# Side-chain swaps in an antibody against a Paracoccus SH3 domain-containing protein

The target is an SH3 domain-containing protein from Paracoccus, possibly represented here by a single domain.

Target sequence: MWKMVVAVGIACGTGLPMSAQQLDVPVVEHEGDGQAASCGLSEVRGLKAGGDGFLAIRSGPGTTYRKIGELHNGDRVNQFSAQGDWVGIATSDGIIDQPGVCANDGPARKLTGTGLGWVHSDWLLWIAP

Starting antibody Fv: VH: QVQLQESGAELVRPGASVKLSCKASGYDITYHYTNWVKQRPGQGLEWIGNILAYDDKINYNQKFKDKATLTVDKSSNTAYIQLSSPTSEDSAVYYCTRSNFRRNYWGQGTTLTVSA VL: DIQLTQSPALMSASPGEKVTMTCSASSSVAAFYWYQQKPRSSPKPWIYLASNLASGVPARFSGSGSGTSYSLTISSMEAEDAATYYCQQSDVTSATFGGGTKLELK

The two are predicted to dock like this:
Amino acid sequence: MWKMVVAVGIACGTGLPMSAQQLDVPVVEHEGDGQAASCGLSEVRGLKAGGDGFLAIRSGPGTTYRKIGELHNGDRVNQFSAQGDWVGIATSDGIIDQPGVCANDGPARKLTGTGLGWVHSDWLLWIAP
Amino acid sequence: QVQLQESGAELVRPGASVKLSCKASGYDITYHYTNWVKQRPGQGLEWIGNILAYDDKINYNQKFKDKATLTVDKSSNTAYIQLSSPTSEDSAVYYCTRSNFRRNYWGQGTTLTVSA
Amino acid sequence: DIQLTQSPALMSASPGEKVTMTCSASSSVAAFYWYQQKPRSSPKPWIYLASNLASGVPARFSGSGSGTSYSLTISSMEAEDAATYYCQQSDVTSATFGGGTKLELK
Repeated sequence: MWKMVVAVGIACGTGLPMSAQQLDVPVVEHEGDGQAASCGLSEVRGLKAGGDGFLAIRSGPGTTYRKIGELHNGDRVNQFSAQGDWVGIATSDGIIDQPGVCANDGPARKLTGTGLGWVHSDWLLWIAP
Repeated sequence: QVQLQESGAELVRPGASVKLSCKASGYDITYHYTNWVKQRPGQGLEWIGNILAYDDKINYNQKFKDKATLTVDKSSNTAYIQLSSPTSEDSAVYYCTRSNFRRNYWGQGTTLTVSA
Repeated sequence: DIQLTQSPALMSASPGEKVTMTCSASSSVAAFYWYQQKPRSSPKPWIYLASNLASGVPARFSGSGSGTSYSLTISSMEAEDAATYYCQQSDVTSATFGGGTKLELK
């Protein structure tokens, strides 16, 4: 487990904003009407038994971005935006700052909080809206 | 790297069952839905159904439920569509796709002609 | 079943013109896509999840919308953009295509 603590001192006297995960590319939840899901539920499948046994979560959409976590077969994530073969995801234990995640009732929005990152979509099976 | 290679064009007589193939490379077909799409000459696209071999799940468009049978051979990494009792209405290009929430990959299509 | 209605069925545009086409769903949809198809070719994934360009799609294309109302926009028409565009919805266990919008070069 990789912990990253970014302490930002700001002249406004605000409390220390401890971003749980700083992404190089933000995960974006698309515009929604509050009725249809604004994300997809997916499950990690197909990781080889003889390989590393994990799917890297990265800070951006590509292998050149920092690895910030791991997923294993059977793990479930919500998937959101994509770039190429990479998808923005939230892990099941993540705590997202925005209200109504996956039921967005408004414009597209950047997500913040914990459990956000990017994974290669070849290992994700979309299982439900 | 992901590719879907479909079988070659087929010419069949009415009523002669036909089976079209879609070989996946660059991924394990077992863990992904494979979809089939029909396009008649000069017409739009129709979704036939999909299959997920991992969970033995098959979903059909009701229009095609008595026409099409979807299968997967895991050992050859190949999906199949079998069309029963073909008529001239079944003359079309048949596409296989790997679809998920974010992106779809398409085969090149197989032209089926059902001669009168 | 969710019905998708594309409008217009046929349109023309000169080079440099802004192009907008629409797709309406009979009820809110979970995942929404656009495809480009040229004659004698397979459909090409063009836009996924309403607004994300597929690999290799020029930046002049954009998609927008949610719920029941979606659009595809070309900011400045180019000759190679003449094609038929299809919308699609999916919810894992089913999918529906729109009837298509044929875009011709004027």

The site centres on the target strand running from L124 to A128. Around it lie strand residues Q79 to A82 and V87, a helical turn at S121 and D122, and loops carrying H30 to C39, R45 and D85.

Antibody residues are always marked heavy or light and are numbered sequentially along each chain; unmarked residues belong to the target. All structures and outcomes are computed, and no experiment supports them. Each step modifies the current lead, the best design so far, and is compared with it.

## Step 1: heavy F101W + light A30S + light A31W

According to the structural model, these swaps greatly increase binding to the target. In CDR-H3, heavy F101 lies against C39, G40, Q79 and W126; the larger tryptophan keeps Q79 and W126 and shifts onto F80, S81 and V87. In CDR-L1, light W31 extends alanine's contact with W126 to H30, S38, C39 and P129. Light S30 turns a glancing approach into hydrogen bonds with H30 and the A37 backbone.

Broader ring packing plausibly outweighs the lost bonds from heavy H32 and heavy R98 to D122, although no single swap can take the credit. All three carry forward in the new lead.

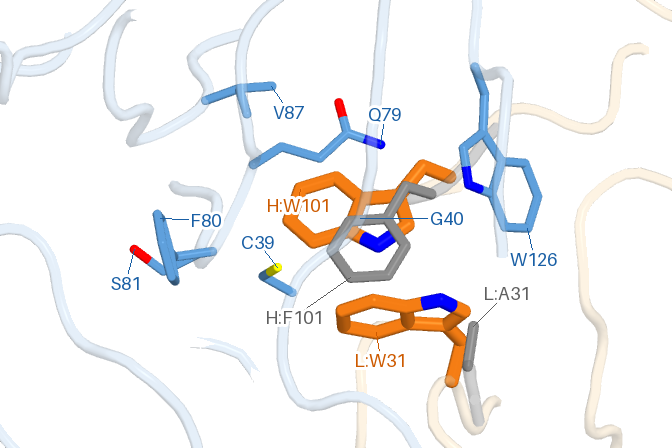
Heavy F101W and light A31W near target C39, Q79, F80, V87 and W126, with old side chains gray, new ones orange and target residues blue. Only one of the repeated predictions is pictured each time, with dashes for its possible hydrogen bonds; only those that persist from model to model count as bonds in the text.

## Step 2: heavy W101V + light W31M + light Y48K

This variant is predicted to bind the target much worse. The model cannot place it reliably, so its contacts are unknown. Both tryptophans flanking W126 give way to smaller, non-aromatic side chains, a likely cause. The framework lysine also adds charge where light Y48 only grazes A82 and G84.

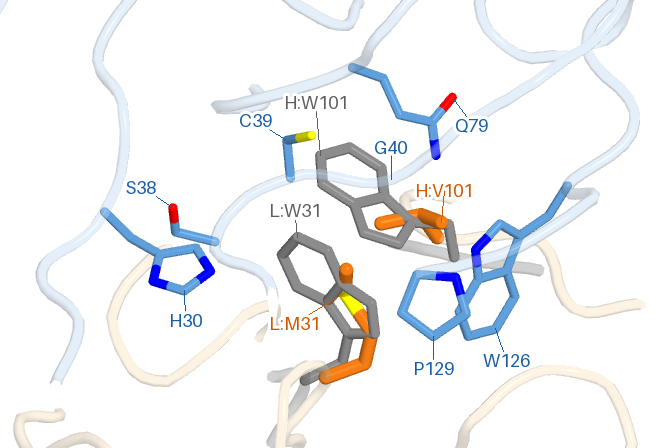
Light W31M and heavy W101V beside target H30, C39, Q79 and W126.

## Step 3: heavy N100V + light D91W

Summary for this pair: a large predicted setback. In the lead, heavy N100 brushes W126, and light D91 in CDR-L3 rests on P129. Both polar side chains become hydrophobic, one of them much bulkier. No dependable complex emerges, leaving the responsible swap unidentified.

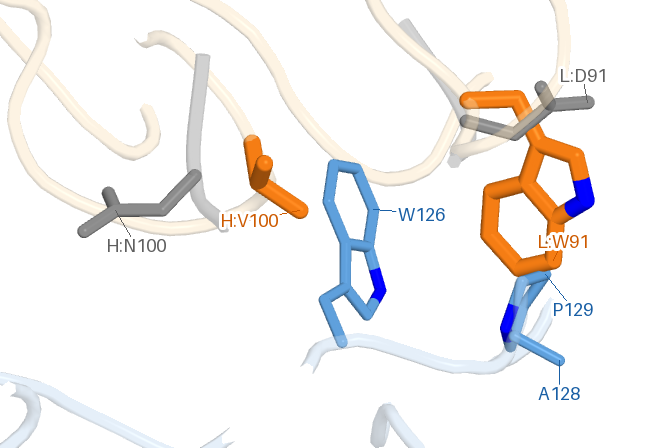
Light D91W and heavy N100V, overlaid on the earlier design's pose, near target W126, A128 and P129.

## Step 4: light S28I

In the structural model, light S28I sharply decreases binding. The serine hydrogen-bonds to D33 and the A36 backbone while nestling against Q35 and A36. Isoleucine has no hydroxyl and takes more room, and the variant's position on the target becomes uncertain. This lone swap suggests that the acidic loop suits a small hydrogen-bonding partner.

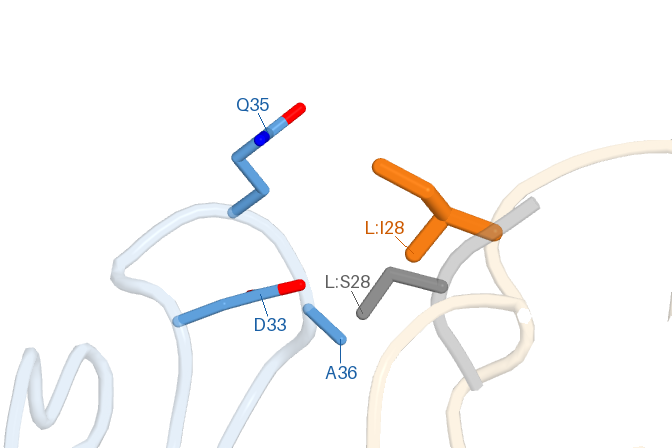
Light S28I beside target D33, Q35 and A36.

## Step 5: heavy R102N + light W31S

The variant is predicted to bind worse. Heavy R102 forms a salt bridge with D85 and hydrogen bonds to S121 and the G84 backbone, whereas asparagine merely rests against A82 and V87. Light S31 keeps W126 but gives up H30, S38, C39 and P129, and heavy W101 slips off S81 and V87. The bonds to D122 return without making up the difference. Lost ring packing may explain the decline, but the swaps are not separated here.

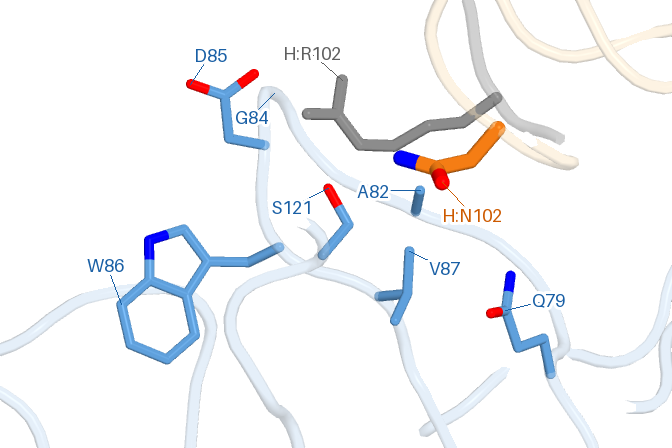
Heavy R102N among target A82, G84, D85, V87 and S121.

## Step 6: heavy W101H

Summary for heavy W101H: a major setback in predicted binding. The model finds no trustworthy arrangement for the complex. Histidine is aromatic but smaller and more polar than tryptophan, and presumably cannot cover the surface stretching from F80 and V87 to W126.

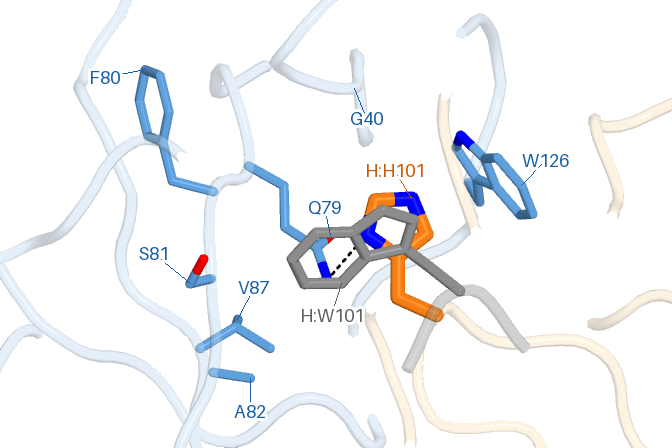
Heavy W101H facing target Q79, F80, S81, V87 and W126.

## Step 7: heavy W101G

According to the model, heavy W101G greatly weakens binding. Glycine leaves only faint contact with Q79 and W126, and neighbouring heavy R102 loses its hold on G84 and D85. Bonds to D122 reappear, again without a rescue. Together with the histidine result, this points to a need for a large ring at heavy 101.

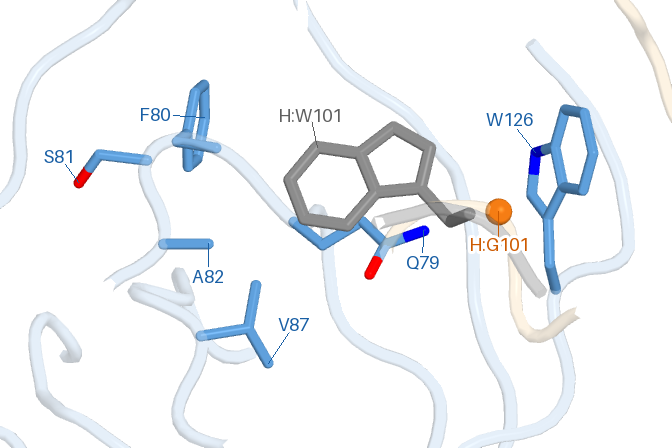
Heavy W101G opposite target Q79, F80, V87 and W126.

## Step 8: heavy N100Y + heavy R103L + light S90D

This variant is expected to bind far worse. Leucine cannot make the salt bridge between heavy R103 and D85. Tyrosine adds bulk and aspartate adds charge at positions that only skim W126. Any of these could matter, and the modelled complex is too uncertain to distinguish them.

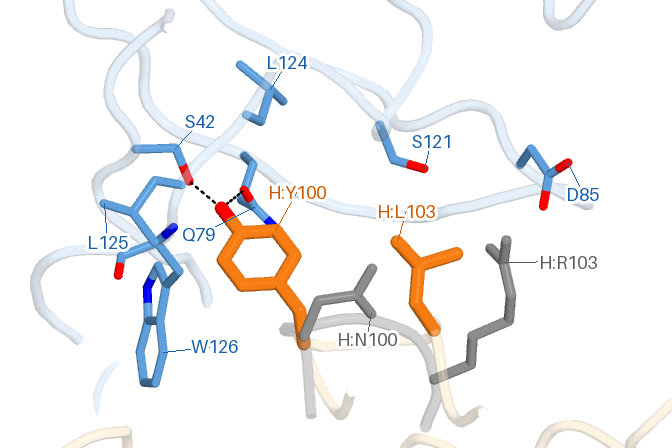
Heavy N100Y and heavy R103L near target D85, S121, L124 and W126.

## Step 9: heavy N100F + light S28N + light Y48R

Summary for this trio: a severe predicted setback. No reliable binding geometry results. Asparagine at light 28 is polar but may not reproduce serine's fit against D33 and A36, and arginine brings charge near A82 and G84. Valine, tyrosine and phenylalanine at heavy 100 have all accompanied large losses, though always alongside other swaps.

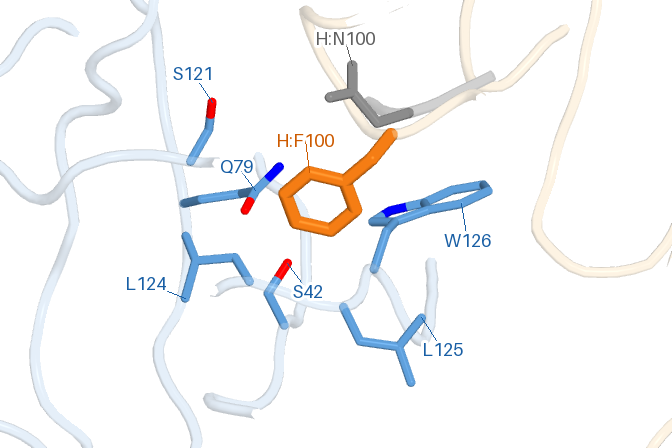
Heavy N100F near target Q79, L124, L125 and W126.

## Step 10: heavy H32Q + heavy L52I + light S30F

The structural model indicates that these swaps strongly reduce binding. Heavy Q32, like the histidine, makes only marginal contact around D122, and heavy I52 preserves the packing on L125. The larger change is at light 30, where phenylalanine lies against H30, A37, S38 and C39 but loses the hydrogen bonds to H30 and A37. Light W31 also leaves H30, and heavy W101 leaves F80. Bulk here may disturb the neighbouring rings.

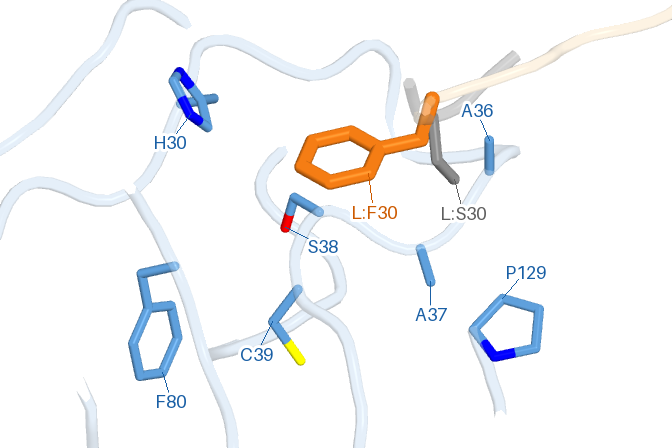
Light S30F against target H30, A37, S38 and C39.

## Step 11: heavy H32V + light V92I

The variant is predicted to bind much more weakly. Heavy H32 hardly reaches D122, while light V92 sits against W126 and I127. Isoleucine's extra carbon could crowd that strand, or valine could alter CDR-H1. With no credible placement for the variant, the contacts do not explain so large a loss.

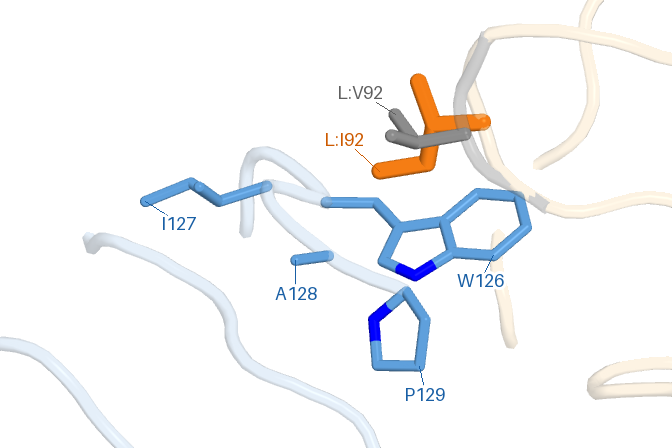
Light V92I, superimposed on the earlier design's pose, beside target W126, I127, A128 and P129.

## Step 12: heavy Y31W + light S28T + light D91H

Summary for these swaps: a large setback, as modelled. Heavy Y31 lies on G46 and light D91 on P129, and both become bulkier. Threonine keeps a hydroxyl at light 28 but adds a branch beside D33 and A36. The model settles on no convincing complex, so crowding is only a possible explanation.

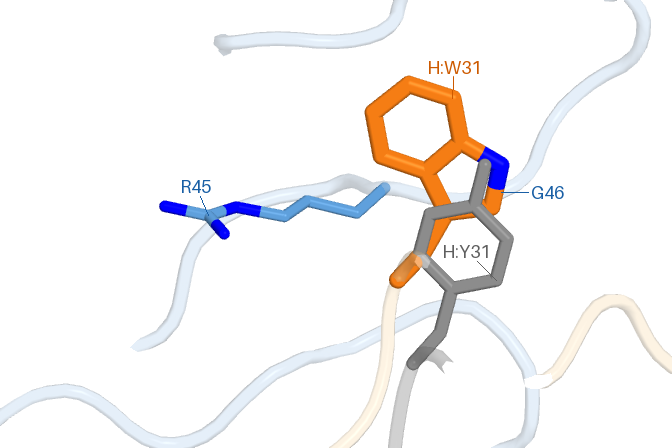
Heavy Y31W next to target R45 and G46.

## Step 13: heavy R102I

According to the structural model, heavy R102I increases binding. Isoleucine gives up the D85 salt bridge and the hydrogen bonds to G84 and S121, yet still packs against D85 and S121. Light S90 also settles onto W126.

Exposed salt bridges often contribute little because water competes for both charges, and heavy R103 already pairs with D85. A compact hydrophobic side chain may therefore fit better than flexible arginine or the polar asparagine of step 5. This variant becomes the current lead.

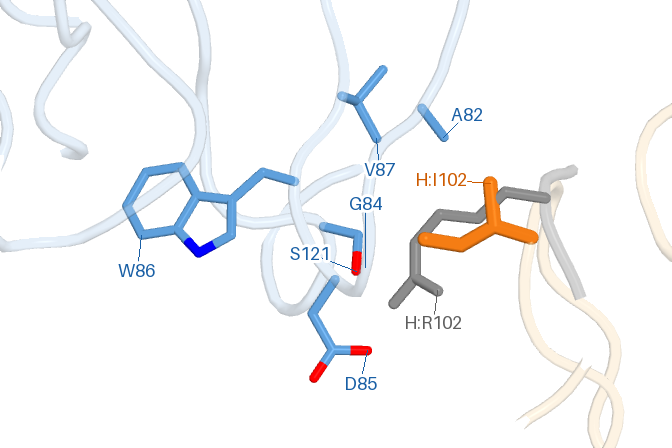
Heavy R102I among target A82, D85, V87 and S121.

## Step 14: heavy D55V

The heavy D55V variant is expected to bind about equally well. This CDR-H2 aspartate pairs with R45 in the starting design, but in the current lead it has no persistent target contact, and neither does valine. Heavy Y33 loses its packing on L125 at no evident cost. The swap is not kept.

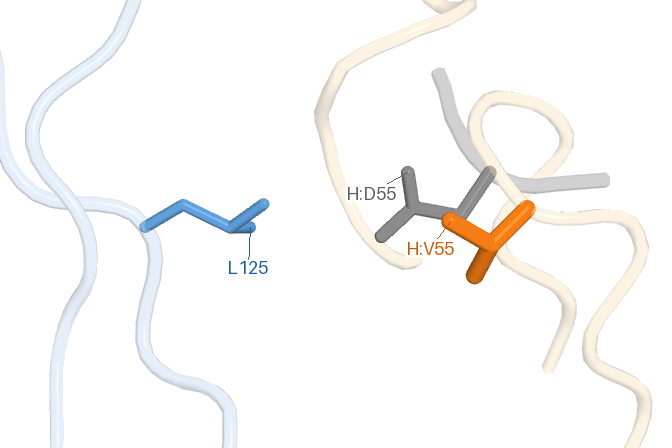
Heavy D55V with target L125.

## Step 15: heavy L52V + heavy S99F

Summary for this pair: a predicted improvement. Heavy S99 has no lasting contact with the target, whereas phenylalanine packs against W126. The shorter valine at heavy 52 largely withdraws from L125. Meanwhile, heavy N100 gains hydrogen bonds to the backbone of L124 and W126, and heavy Y33 gains one to the W126 backbone.

The added ring and closer fit along the strand plausibly explain the gain, though neither swap is tested alone. Both carry forward in the new lead.

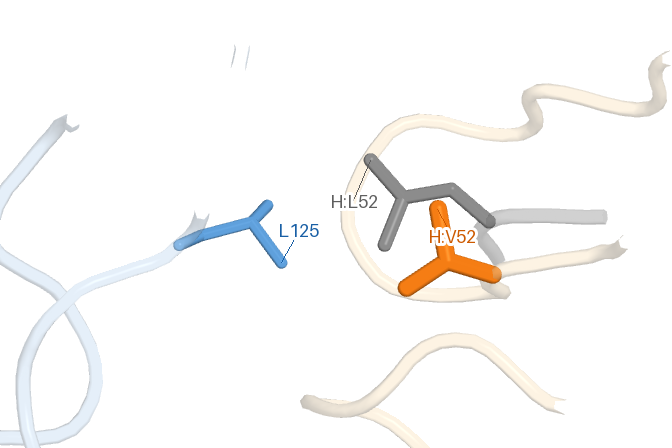
Heavy L52V beside target L125.

## Step 16: heavy Y33F + light S90D

In the model, these swaps leave binding essentially unaffected. Heavy F33 keeps tyrosine's packing on L125 but loses the hydrogen bond to W126, and heavy N100 loses its backbone bonds too. Light D90 lies more firmly against W126 than serine does, while light V92 leaves I127. Either the changes offset one another or those hydrogen bonds contribute little. The lead is unchanged.

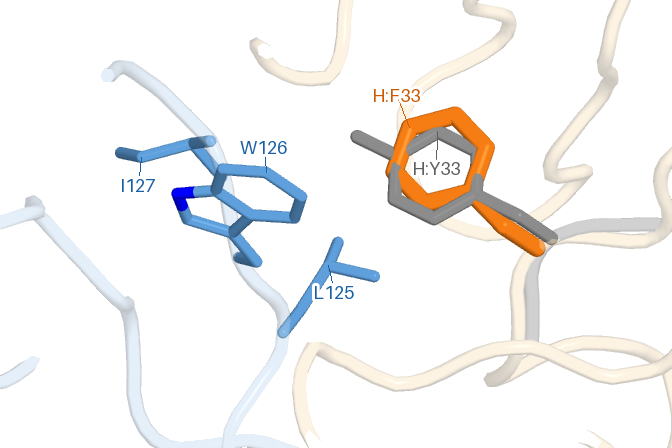
Heavy Y33F alongside target L125, W126 and I127.

## Step 17: light W31F

The light W31F variant is predicted to bind about as well as the lead. Phenylalanine retains C39 and W126 and trades H30 and S38 for G40 and P129, while heavy H32 gains a hydrogen bond to R45. Either ring appears able to cover this patch, which the serine of step 5 does not. The lead keeps tryptophan.

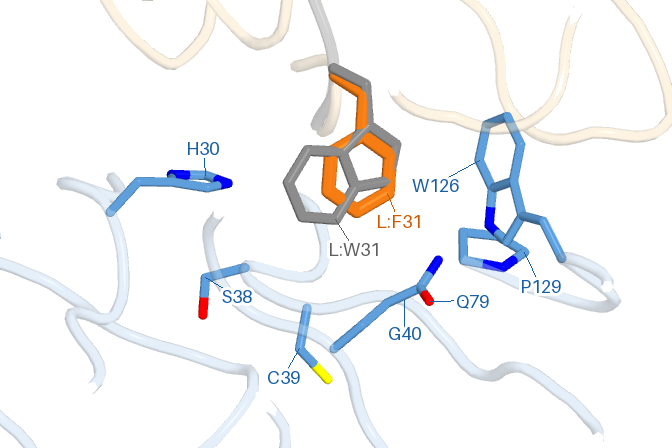
Light W31F near target H30, C39, G40, W126 and P129.

## The final design

The best design is the lead from step 15, predicted to bind far better than the start and modelled with a confident interface. It carries heavy L52V + S99F + F101W + R102I and light A30S + A31W.

Final sequences: VH: QVQLQESGAELVRPGASVKLSCKASGYDITYHYTNWVKQRPGQGLEWIGNIVAYDDKINYNQKFKDKATLTVDKSSNTAYIQLSSPTSEDSAVYYCTRFNWIRNYWGQGTTLTVSA VL: DIQLTQSPALMSASPGEKVTMTCSASSSVSWFYWYQQKPRSSPKPWIYLASNLASGVPARFSGSGSGTSYSLTISSMEAEDAATYYCQQSDVTSATFGGGTKLELK

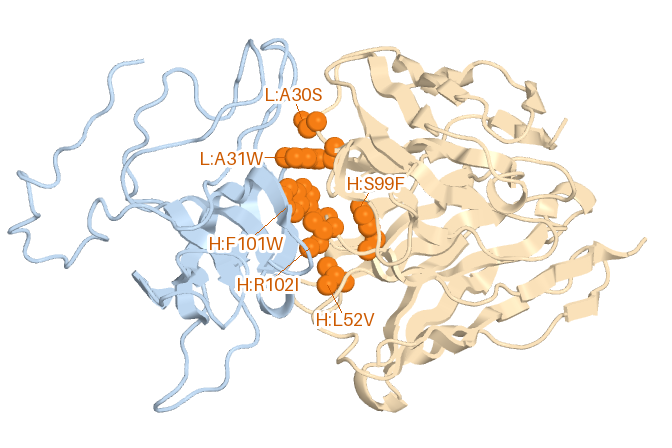
The whole final complex, with the target pale blue, the antibody pale orange and side chains that differ from the start as orange spheres.

## What this target wants from a binder

The predictions favor aromatic rings gathered around W126. Heavy 101 is best served by tryptophan, which also reaches Q79, F80, S81 and V87. Light 31 accepts tryptophan or phenylalanine against C39 and W126. Phenylalanine at heavy 99 joins this cluster, with its benefit seen only alongside valine at heavy 52.

At the edges, the models favor small serines at light 28 and light 30, bonding to the loop from H30 to A37. Near D85, they prefer isoleucine to arginine at heavy 102, with heavy R103 supplying the salt bridge. Heavy 55 and the bonds to D122 appear dispensable.

The clearest changes to avoid are shrinking heavy W101 and placing a branched hydrophobic side chain at light 28. Replacing heavy N100, heavy H32, heavy R103 or light Y48, or enlarging heavy Y31, light S30, light D91 or light V92, also accompanies weaker predicted binding, but only in combinations that leave each swap's share uncertain.